# Side-chain substitutions in a minibinder for a bacterial metallo-beta-lactamase domain

## The covered surface

The binder covers a surface made largely of loops, with short helical stretches, on a bacterial metallo-beta-lactamase domain-containing protein. Histidines and aspartates lie among exposed aromatic side chains. The binder is a helical chain of 85 residues.

Target sequence: MRVMHKSFGDFGTNCYIVTKNGSSLVIDPGDGAKKWVLQNAQNLKAILCTHGHFDHIYDVSELKNELKIPVYINKFDAFMCENDIFGYMKNTFVPDILAQGDESFVVGDFSFKFHHFPGHTPGCSMIEINDAMFSGDFLFKGSIGRWDFPYSDKNEMLKSLEKCKNLKGNFALYPGHGESSTLKAEQQELDRWVEIVEKS

Starting binder sequence: MDIFENVEYYSPYDIKDLAMQISYEVRNSKSVKEAIEFLKKLLKLFKKFRKRDFGDKFKNRYRQLDRLEKRTKELLEKFEEEEKK

Backbone model:
Amino acid sequence: MRVMHKSFGDFGTNCYIVTKNGSSLVIDPGDGAKKWVLQNAQNLKAILCTHGHFDHIYDVSELKNELKIPVYINKFDAFMCENDIFGYMKNTFVPDILAQGDESFVVGDFSFKFHHFPGHTPGCSMIEINDAMFSGDFLFKGSIGRWDFPYSDKNEMLKSLEKCKNLKGNFALYPGHGESSTLKAEQQELDRWVEIVEKS
Amino acid sequence: MDIFENVEYYSPYDIKDLAMQISYEVRNSKSVKEAIEFLKKLLKLFKKFRKRDFGDKFKNRYRQLDRLEKRTKELLEKFEEEEKK
């Protein structure tokens, strides 16, 4: 399995292409990602979204409609795909497959799992594919997503941080913004983040 | 939830969330006065955020912050003109 990435849009949002056995998945195609995805993906099977913020879903509609491939997102962020609630989207869309809680899927030779980590958004998820964890804006190298903005929730973030502390396994961590890390490295900081969020 | 209370824990990755907050507040403010108060507080937040030096690897993020601050000042001027009517 090969992971390739490039940052797009005014806010430097990471789009990932995961390739295995001549087929690809794309994760979080942001503003300007479509051309890069079409040039670098092989037999693209699906679009996966870590959450519904505009900068992670901006080019989904064009890719979905051009290639006729399904879009996966957690059910609680579907409203962000269907509505331009922040005024930044060019095109809205209806996602095809809505993950419910912690749910696994199979598409071609890919097996992937949505882990529900609400707080940053209601449907915020980390996506597990093999030994990679695509953390979106839940967990970054040295930081976490905001819990105190519109459609965020402090108490859900606290629950998600505790859940993340208890995740097992060795994963490369591929965040929505910034540099990669490992799940184990970022787990070392979660007690600190719990304290910060609790006191907010 | 008060976005102005936890400024010391903001990171360069949060600039996108600040942009969304501006758009949300403009769309959902109950009055011109409420929008003005929010935008003035936000400009103070940007000053506090800039005092935190995240280093040269984030210089593109500071350019994003420059654009966002300019947008915020433009919106504030627009709403202040509207309030005078």
């Amino acid at each position: 399995m090969r992971v390739m990435h490039k940052s797009f849009g005014d806010f430097g949002t990471n789009c990932y292409i995961v390739t295995k056995n001549g087929s690809s998945l794309v994760i979080d195609p942001g503003d300007g990602a479509k051309k890069w995805v079409l040039q670098n993906a092989q037999n693209l099977k699906a679009i996966l979204c870590t959450h519904g913020h505009f900068d992670h879903i901006y080019d989904v509609s064009e890719l979905k409609n051009e290639l006729k491939i399904p879009v996966y997102i957690n059910k609680f962020d579907a409203f962000m795909c269907e509505n331009d609630i922040f005024g930044y989207m060019k095109n809205t869309f209806v996602p095809d497959i809505l993950a419910q809680g912690d749910e696994s899927f199979v598409v071609g030779d890919f097996s992937f799992k949505f882990h529900h980590f609400p707080g940053h958004t209601p449907g915020c998820s980390m996506i597990e594919i093999n030994d990679a964890m695509f953390s979106g804006d839940f967990l970054f190298k040295g930081s976490i997503g905001r819990w105190d903005f519109p459609y965020s929730d402090k108490n859900e973030m606290l629950k998600s941080l505790e859940k993340c502390k208890n995740l097992k396994g060795n994963f490369a961590l591929y965040p929505g913004h910034g540099e990669s890390s490992t799940l184990k490295a970022e787990q070392q900081e979660l007690d600190r983040w719990v304290e910060i969020v609790e006191k907010s | 939830m008060d976005i102005f209370e936890n400024v010391e824990y903001y990171s360069p990755y949060d600039i996108k969330d600040l942009a969304m907050q501006i758009s949300y507040e403009v769309r959902n403010s109950k009055s011109v006065k409420e929008a003005i108060e929010f935008l003035k507080k936000l400009l103070k937040l940007f000053k506090k955020f800039r005092k935190r030096d995240f280093g040269d690897k984030f210089k593109n993020r500071y350019r994003q912050l420059d654009r966002l601050e300019k947008r915020t000042k433009e919106l504030l001027e627009k709403f202040e003109e509207e309030e005078k009517k």

All structures and outcomes described here come from computational prediction and assessment of the interface, and none is measured. Each design modifies the reference, meaning the highest-ranking design up to that point, and is compared with it.

## The binder's N terminus and the target's F86 loop

Substituting M to K at position 1 and A to G at position 19 gives a poorer predicted binder. In the starting design, binder M1 lies against target W147, D148 and K154, while A19, in helix 2, rests on target F11 and hydrogen-bonds through its backbone to target Y88. The new complex cannot be placed reliably, so its contacts are unknown. Glycine may loosen the helix and lysine may suit the tryptophan less well, but the effects cannot be separated.

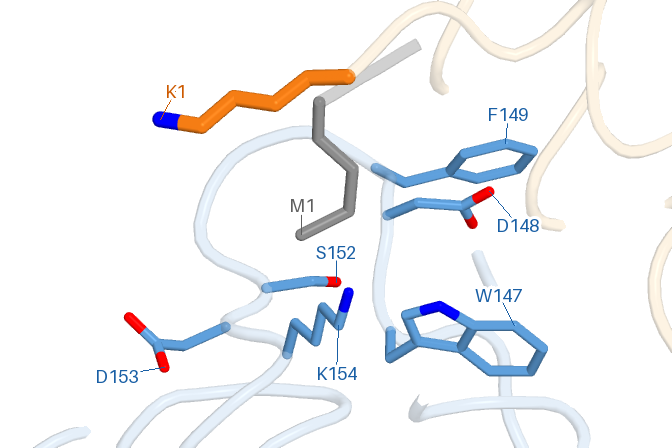
M to K at binder position 1 near target W147, D148 and K154, with the old side chain gray, the new one orange and target residues blue. Dashes in these pictures mark polar contacts in a single prediction; only those that persist from model to model count as bonds in the text.

With D to S at position 2 and R to K at position 27, the design ranks higher and becomes the reference. Binder D2 has no consistent contact, whereas S2 grazes target D148, and removing a negative charge near that aspartate may help. K27 keeps the arginine's hydrogen bond to the backbone of target D84 but gives up its contact with target F86. Neither substitution can be credited alone.

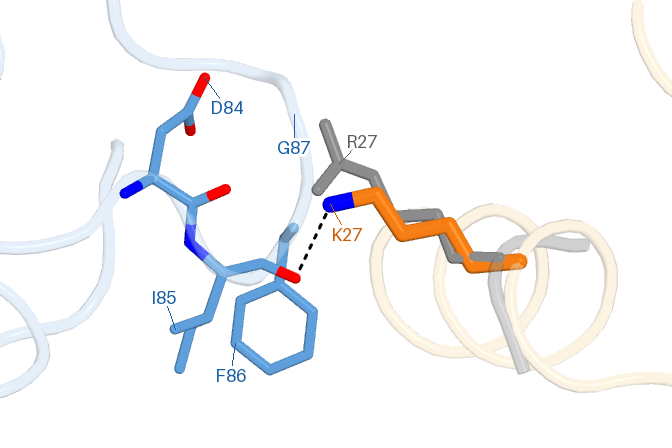
R to K at binder position 27, beside target D84, I85 and F86.

Combining K to F at position 27 with R to T at position 61 leaves the ranking about level, and the reference stays. Binder F27 trades the D84 hydrogen bond for contact with target G87. In helix 4, T61 loses the arginine's hydrogen bonds to the backbone of target F11 and G12. These bonds may be dispensable, or opposing effects may cancel.

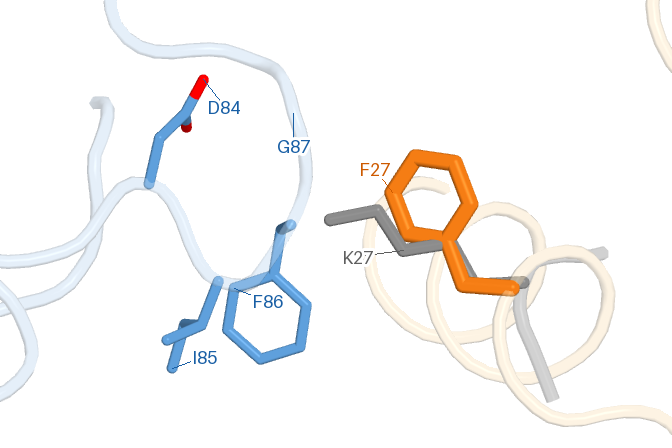
K to F at binder position 27, with target residues D84 to G87.

S to N at position 23 and Y to W at position 24 together yield a better predicted binder, and both are carried forward. Binder N23 preserves the serine's hydrogen bond to the backbone of target F86, while its packing shifts from F86 to target Y88. W24 keeps the tyrosine's contacts with target F86 and P150 and also reaches target Y151. Binder M20 now meets Y88 as well. Fuller coverage of these rings is a plausible reason for the pair's gain.

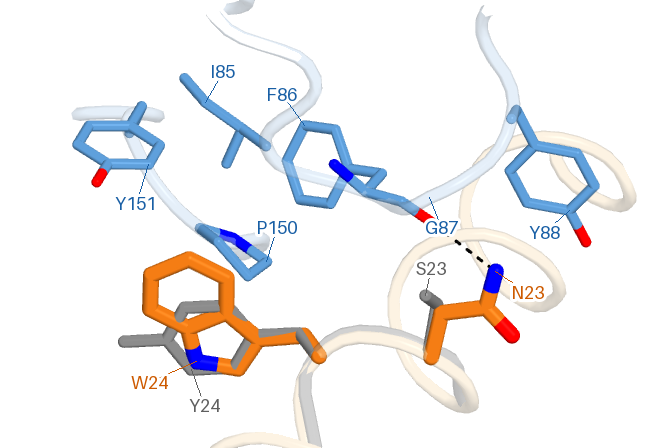
Y to W at binder position 24 and S to N at position 23, among target F86, Y88, P150 and Y151.

The design carrying N to Y at position 23 and Q to T at position 64 ranks lower. Binder Y23 lies against target F86 and G87, but the F86 backbone hydrogen bond disappears, and both it and binder M20 lose contact with target Y88. T64 reproduces the glutamine's contacts with target D10 and F11. Position 23 is thus the likelier cause, perhaps because a bulky ring cannot bond where a short polar group does.

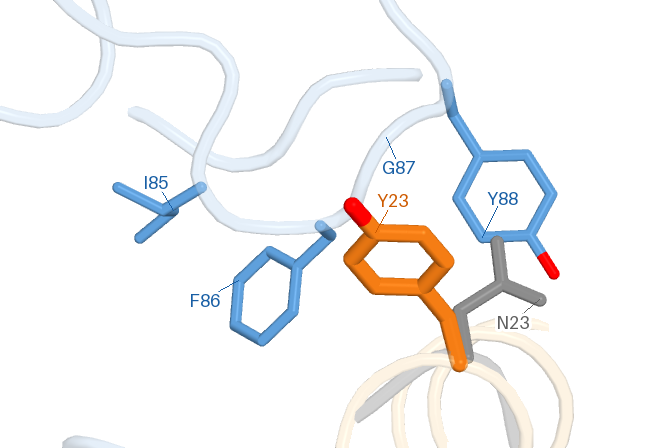
N to Y at binder position 23, beside target F86, G87 and Y88.

## Helix 2 along the target's aromatic residues

Y to R at position 13, paired with I to A at position 15, produces a much poorer predicted binder. Binder Y13 spans target F140, H177 and G178, of which arginine retains only F140. A15 still touches target F11, though with less nonpolar surface to offer. Binder Y10 and L18 also lose contact with target F149, suggesting that the disturbance spreads beyond the substituted sites.

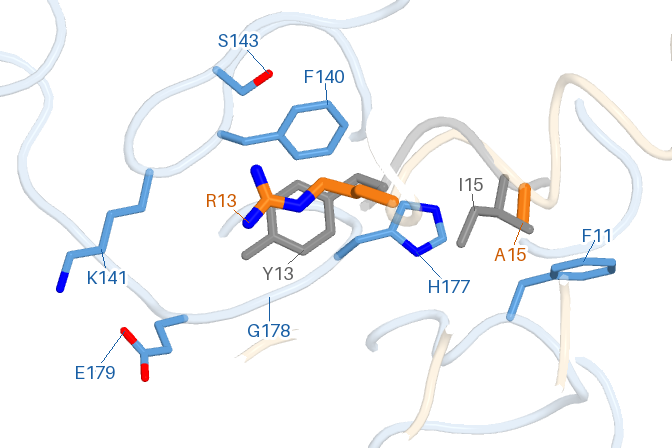
Y to R at binder position 13 and I to A at position 15, with target F11, F140, H177 and G178.

On its own, Y to Q at position 13 ranks lower. Glutamine reaches target F140 and H177 but not G178. In this reference, a flat ring seems to cover the patch better than a flexible polar chain.

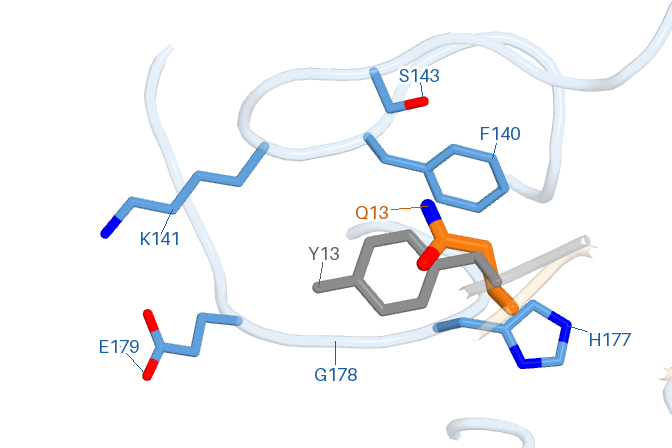
Y to Q at binder position 13, near target F140, H177 and G178.

When Y to F at position 10 accompanies A to L at position 19, the design ranks far lower. Binder F10 only brushes target R146 and F149, against which the tyrosine sits closely. L19 keeps the alanine's contact with target F11 and adds Y88, but binder M20 loses target Y88, Q21 loses target F149 and W24 loses target Y151. Leucine may push the helix out of place, although the missing hydroxyl at position 10 could also contribute.

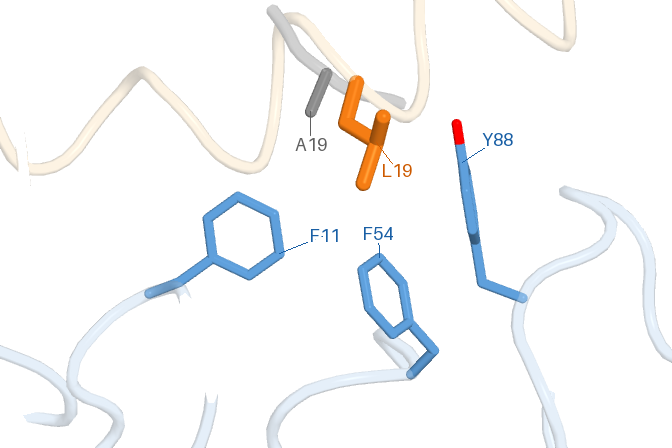
A to L at binder position 19, with target F11, F54 and Y88.

A to R at position 19 alone makes a far poorer predicted binder. The alanine's methyl group rests on target F11, whereas the arginine design has no trustworthy placement from which to read contacts. A long, charged side chain probably fits badly in this aromatic setting.

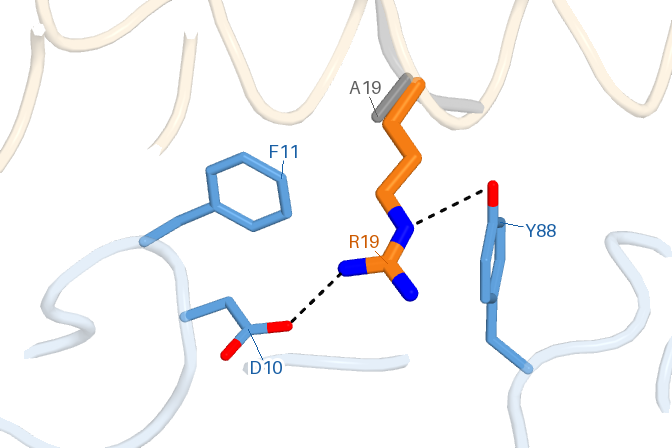
A to R at binder position 19, near target D10, F11 and Y88.

Substituting K to W at position 27 ranks far lower. In the reference, binder K27 only skims target I85, while W27 lies against target F86 and G87. The added contacts do not explain the drop. Because phenylalanine is tolerated here in a paired design, any penalty may be specific to tryptophan's greater bulk.

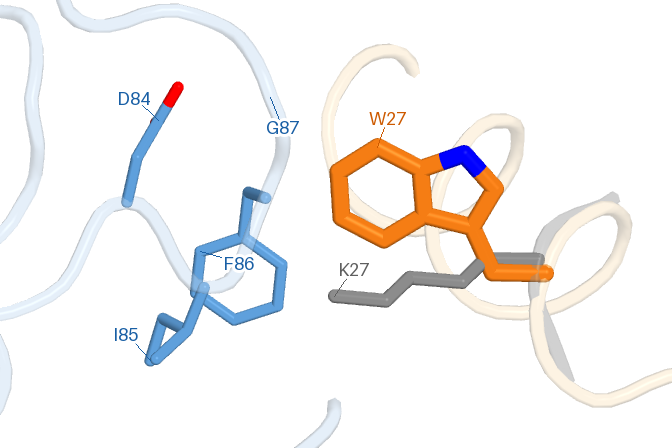
K to W at binder position 27, with target I85, F86 and G87.

## Helix 4 and the target's D10 loop

R to M at position 61 gives a better predicted binder, which becomes the reference. Binder R61 hydrogen-bonds to the backbone of target F11 and G12, whereas M61 has no persistent target contact. Binder N60 gains a hydrogen bond to the backbone of target D10. The arginine's bonds may not repay the cost of confining a charged group, or the helix may settle better without it. Threonine also removes those bonds with no net loss, although its paired design shows no gain.

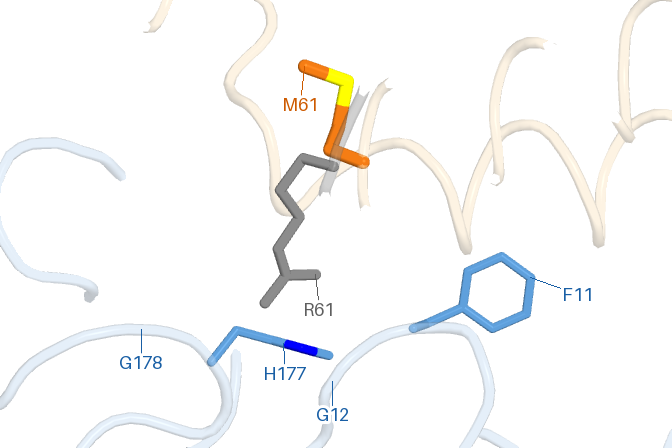
R to M at binder position 61, near target F11 and G12.

The ranking is essentially unchanged by R to K at position 67, and the reference keeps arginine. Binder R67 has only a glancing contact with target D10, and lysine makes no lasting one. This fits a peripheral position where either positive side chain serves.

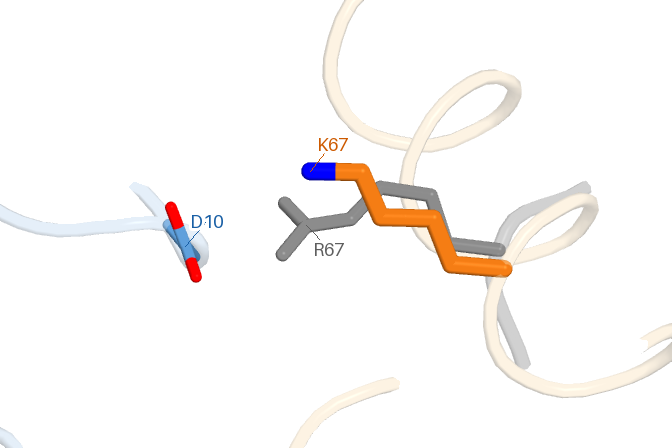
R to K at binder position 67, with target D10.

## Around the target's F149, I196 and F140

A design with I to M at position 3 and Y to R at position 9 ranks lower. In helix 1, binder M3 keeps the isoleucine's contact with target F149 but loses D148. R9 touches target I196 as the tyrosine does, yet brings positive charge toward a region containing target R146 and R192. Looser packing or repulsion could each account for the decline.

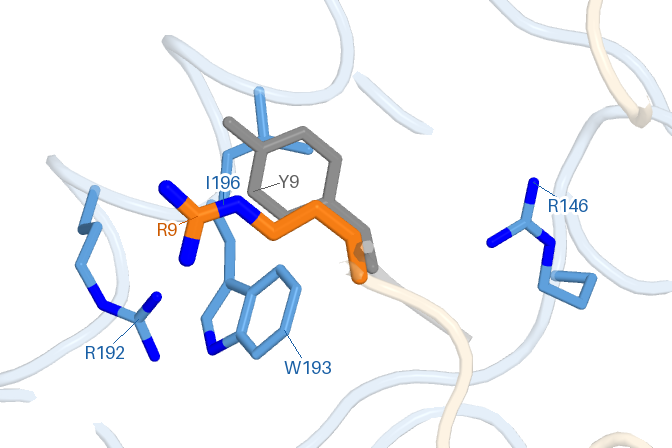
Y to R at binder position 9, with target R146, R192, W193 and I196.

Q to N at position 21 makes no appreciable difference to the ranking and is not kept. Both amides lie against target F149 and P150, so the shorter side chain apparently suffices.

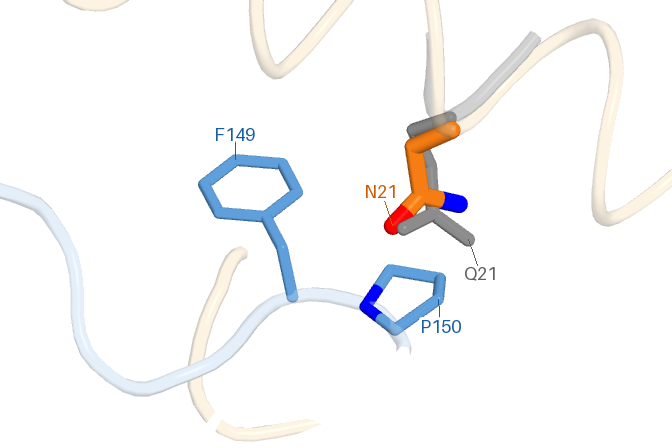
Q to N at binder position 21, beside target F149 and P150.

With N to Q at position 6 and A to T at position 19, the result is a much poorer predicted binder. Binder N6 lightly contacts target R146, D148 and S200, while Q6 lies against target I196 and S200 and makes a backbone hydrogen bond with R146. T19 touches target F11 and Y88, as alanine does in this reference, and adds a backbone hydrogen bond to Y88. These gains leave the decline unexplained. The results for leucine and arginine cast suspicion on the branched threonine, but its effect is not isolated.

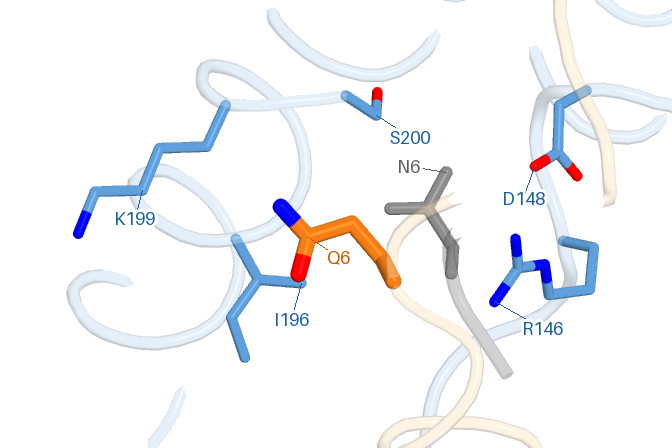
N to Q at binder position 6, with target R146, D148, I196 and S200.

Y to Q at position 13 together with I to V at position 22 ranks about the same as the reference, which is retained. Binder Q13 again keeps target F140 and H177 and loses G178, but here it hydrogen-bonds to target S143, as does binder S11. Neither residue at position 22 contacts the target consistently. The new bonds may offset the lost ring, although both the valine and M61 distinguish this design from the earlier glutamine variant.

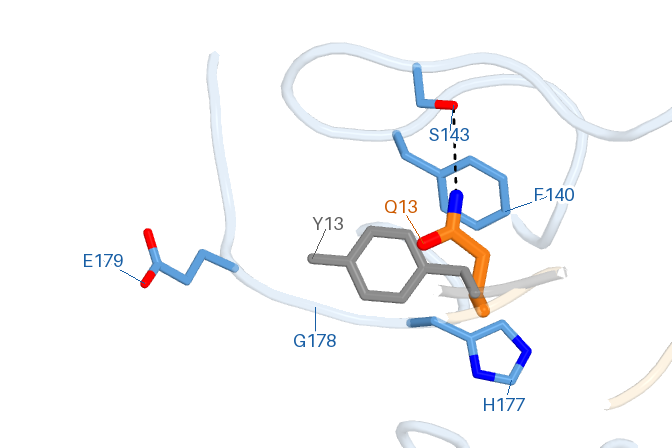
Y to Q at binder position 13, with target F140, S143, H177 and G178.

## The resulting complex

The best design carries D to S at position 2, S to N at position 23, Y to W at position 24, R to K at position 27 and R to M at position 61. It ranks far higher than the starting design, and its interface is predicted with confidence.

Final binder sequence: MSIFENVEYYSPYDIKDLAMQINWEVKNSKSVKEAIEFLKKLLKLFKKFRKRDFGDKFKNMYRQLDRLEKRTKELLEKFEEEEKK

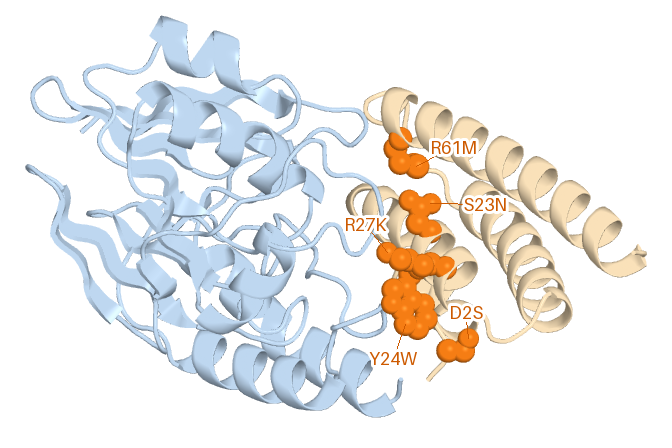
The whole final complex, with the target pale blue, the binder pale orange and side chains that differ from the start as orange spheres.

## What the target wants from a binder

The predictions favor a helix that fits closely along the target's aromatic residues. Alanine suits binder position 19, against target F11 and Y88. Every design that replaces it ranks lower, although only arginine is tested alone. Tyrosine is the safest choice at position 13, over target F140, H177 and G178, with glutamine tolerated in one setting. A short hydrogen-bonding side chain at position 23 and a large aromatic at position 24 are favored together around target F86 and P150.

Binder I3, Y9, Y10 and I15 supply further packing and appear worth keeping, though each is changed only in a pair. Binder K16 forms a salt bridge with target D137, and M20 lies among target H53, F54, F86 and Y88, but neither is varied. Position 21 accepts either amide, and position 67 either arginine or lysine.

The predictions favor methionine over arginine at position 61 and argue against tryptophan at position 27, extra bulk at position 19 and probably a ring at position 23. Additional contacts or hydrogen bonds do not by themselves make a better predicted binder on this surface.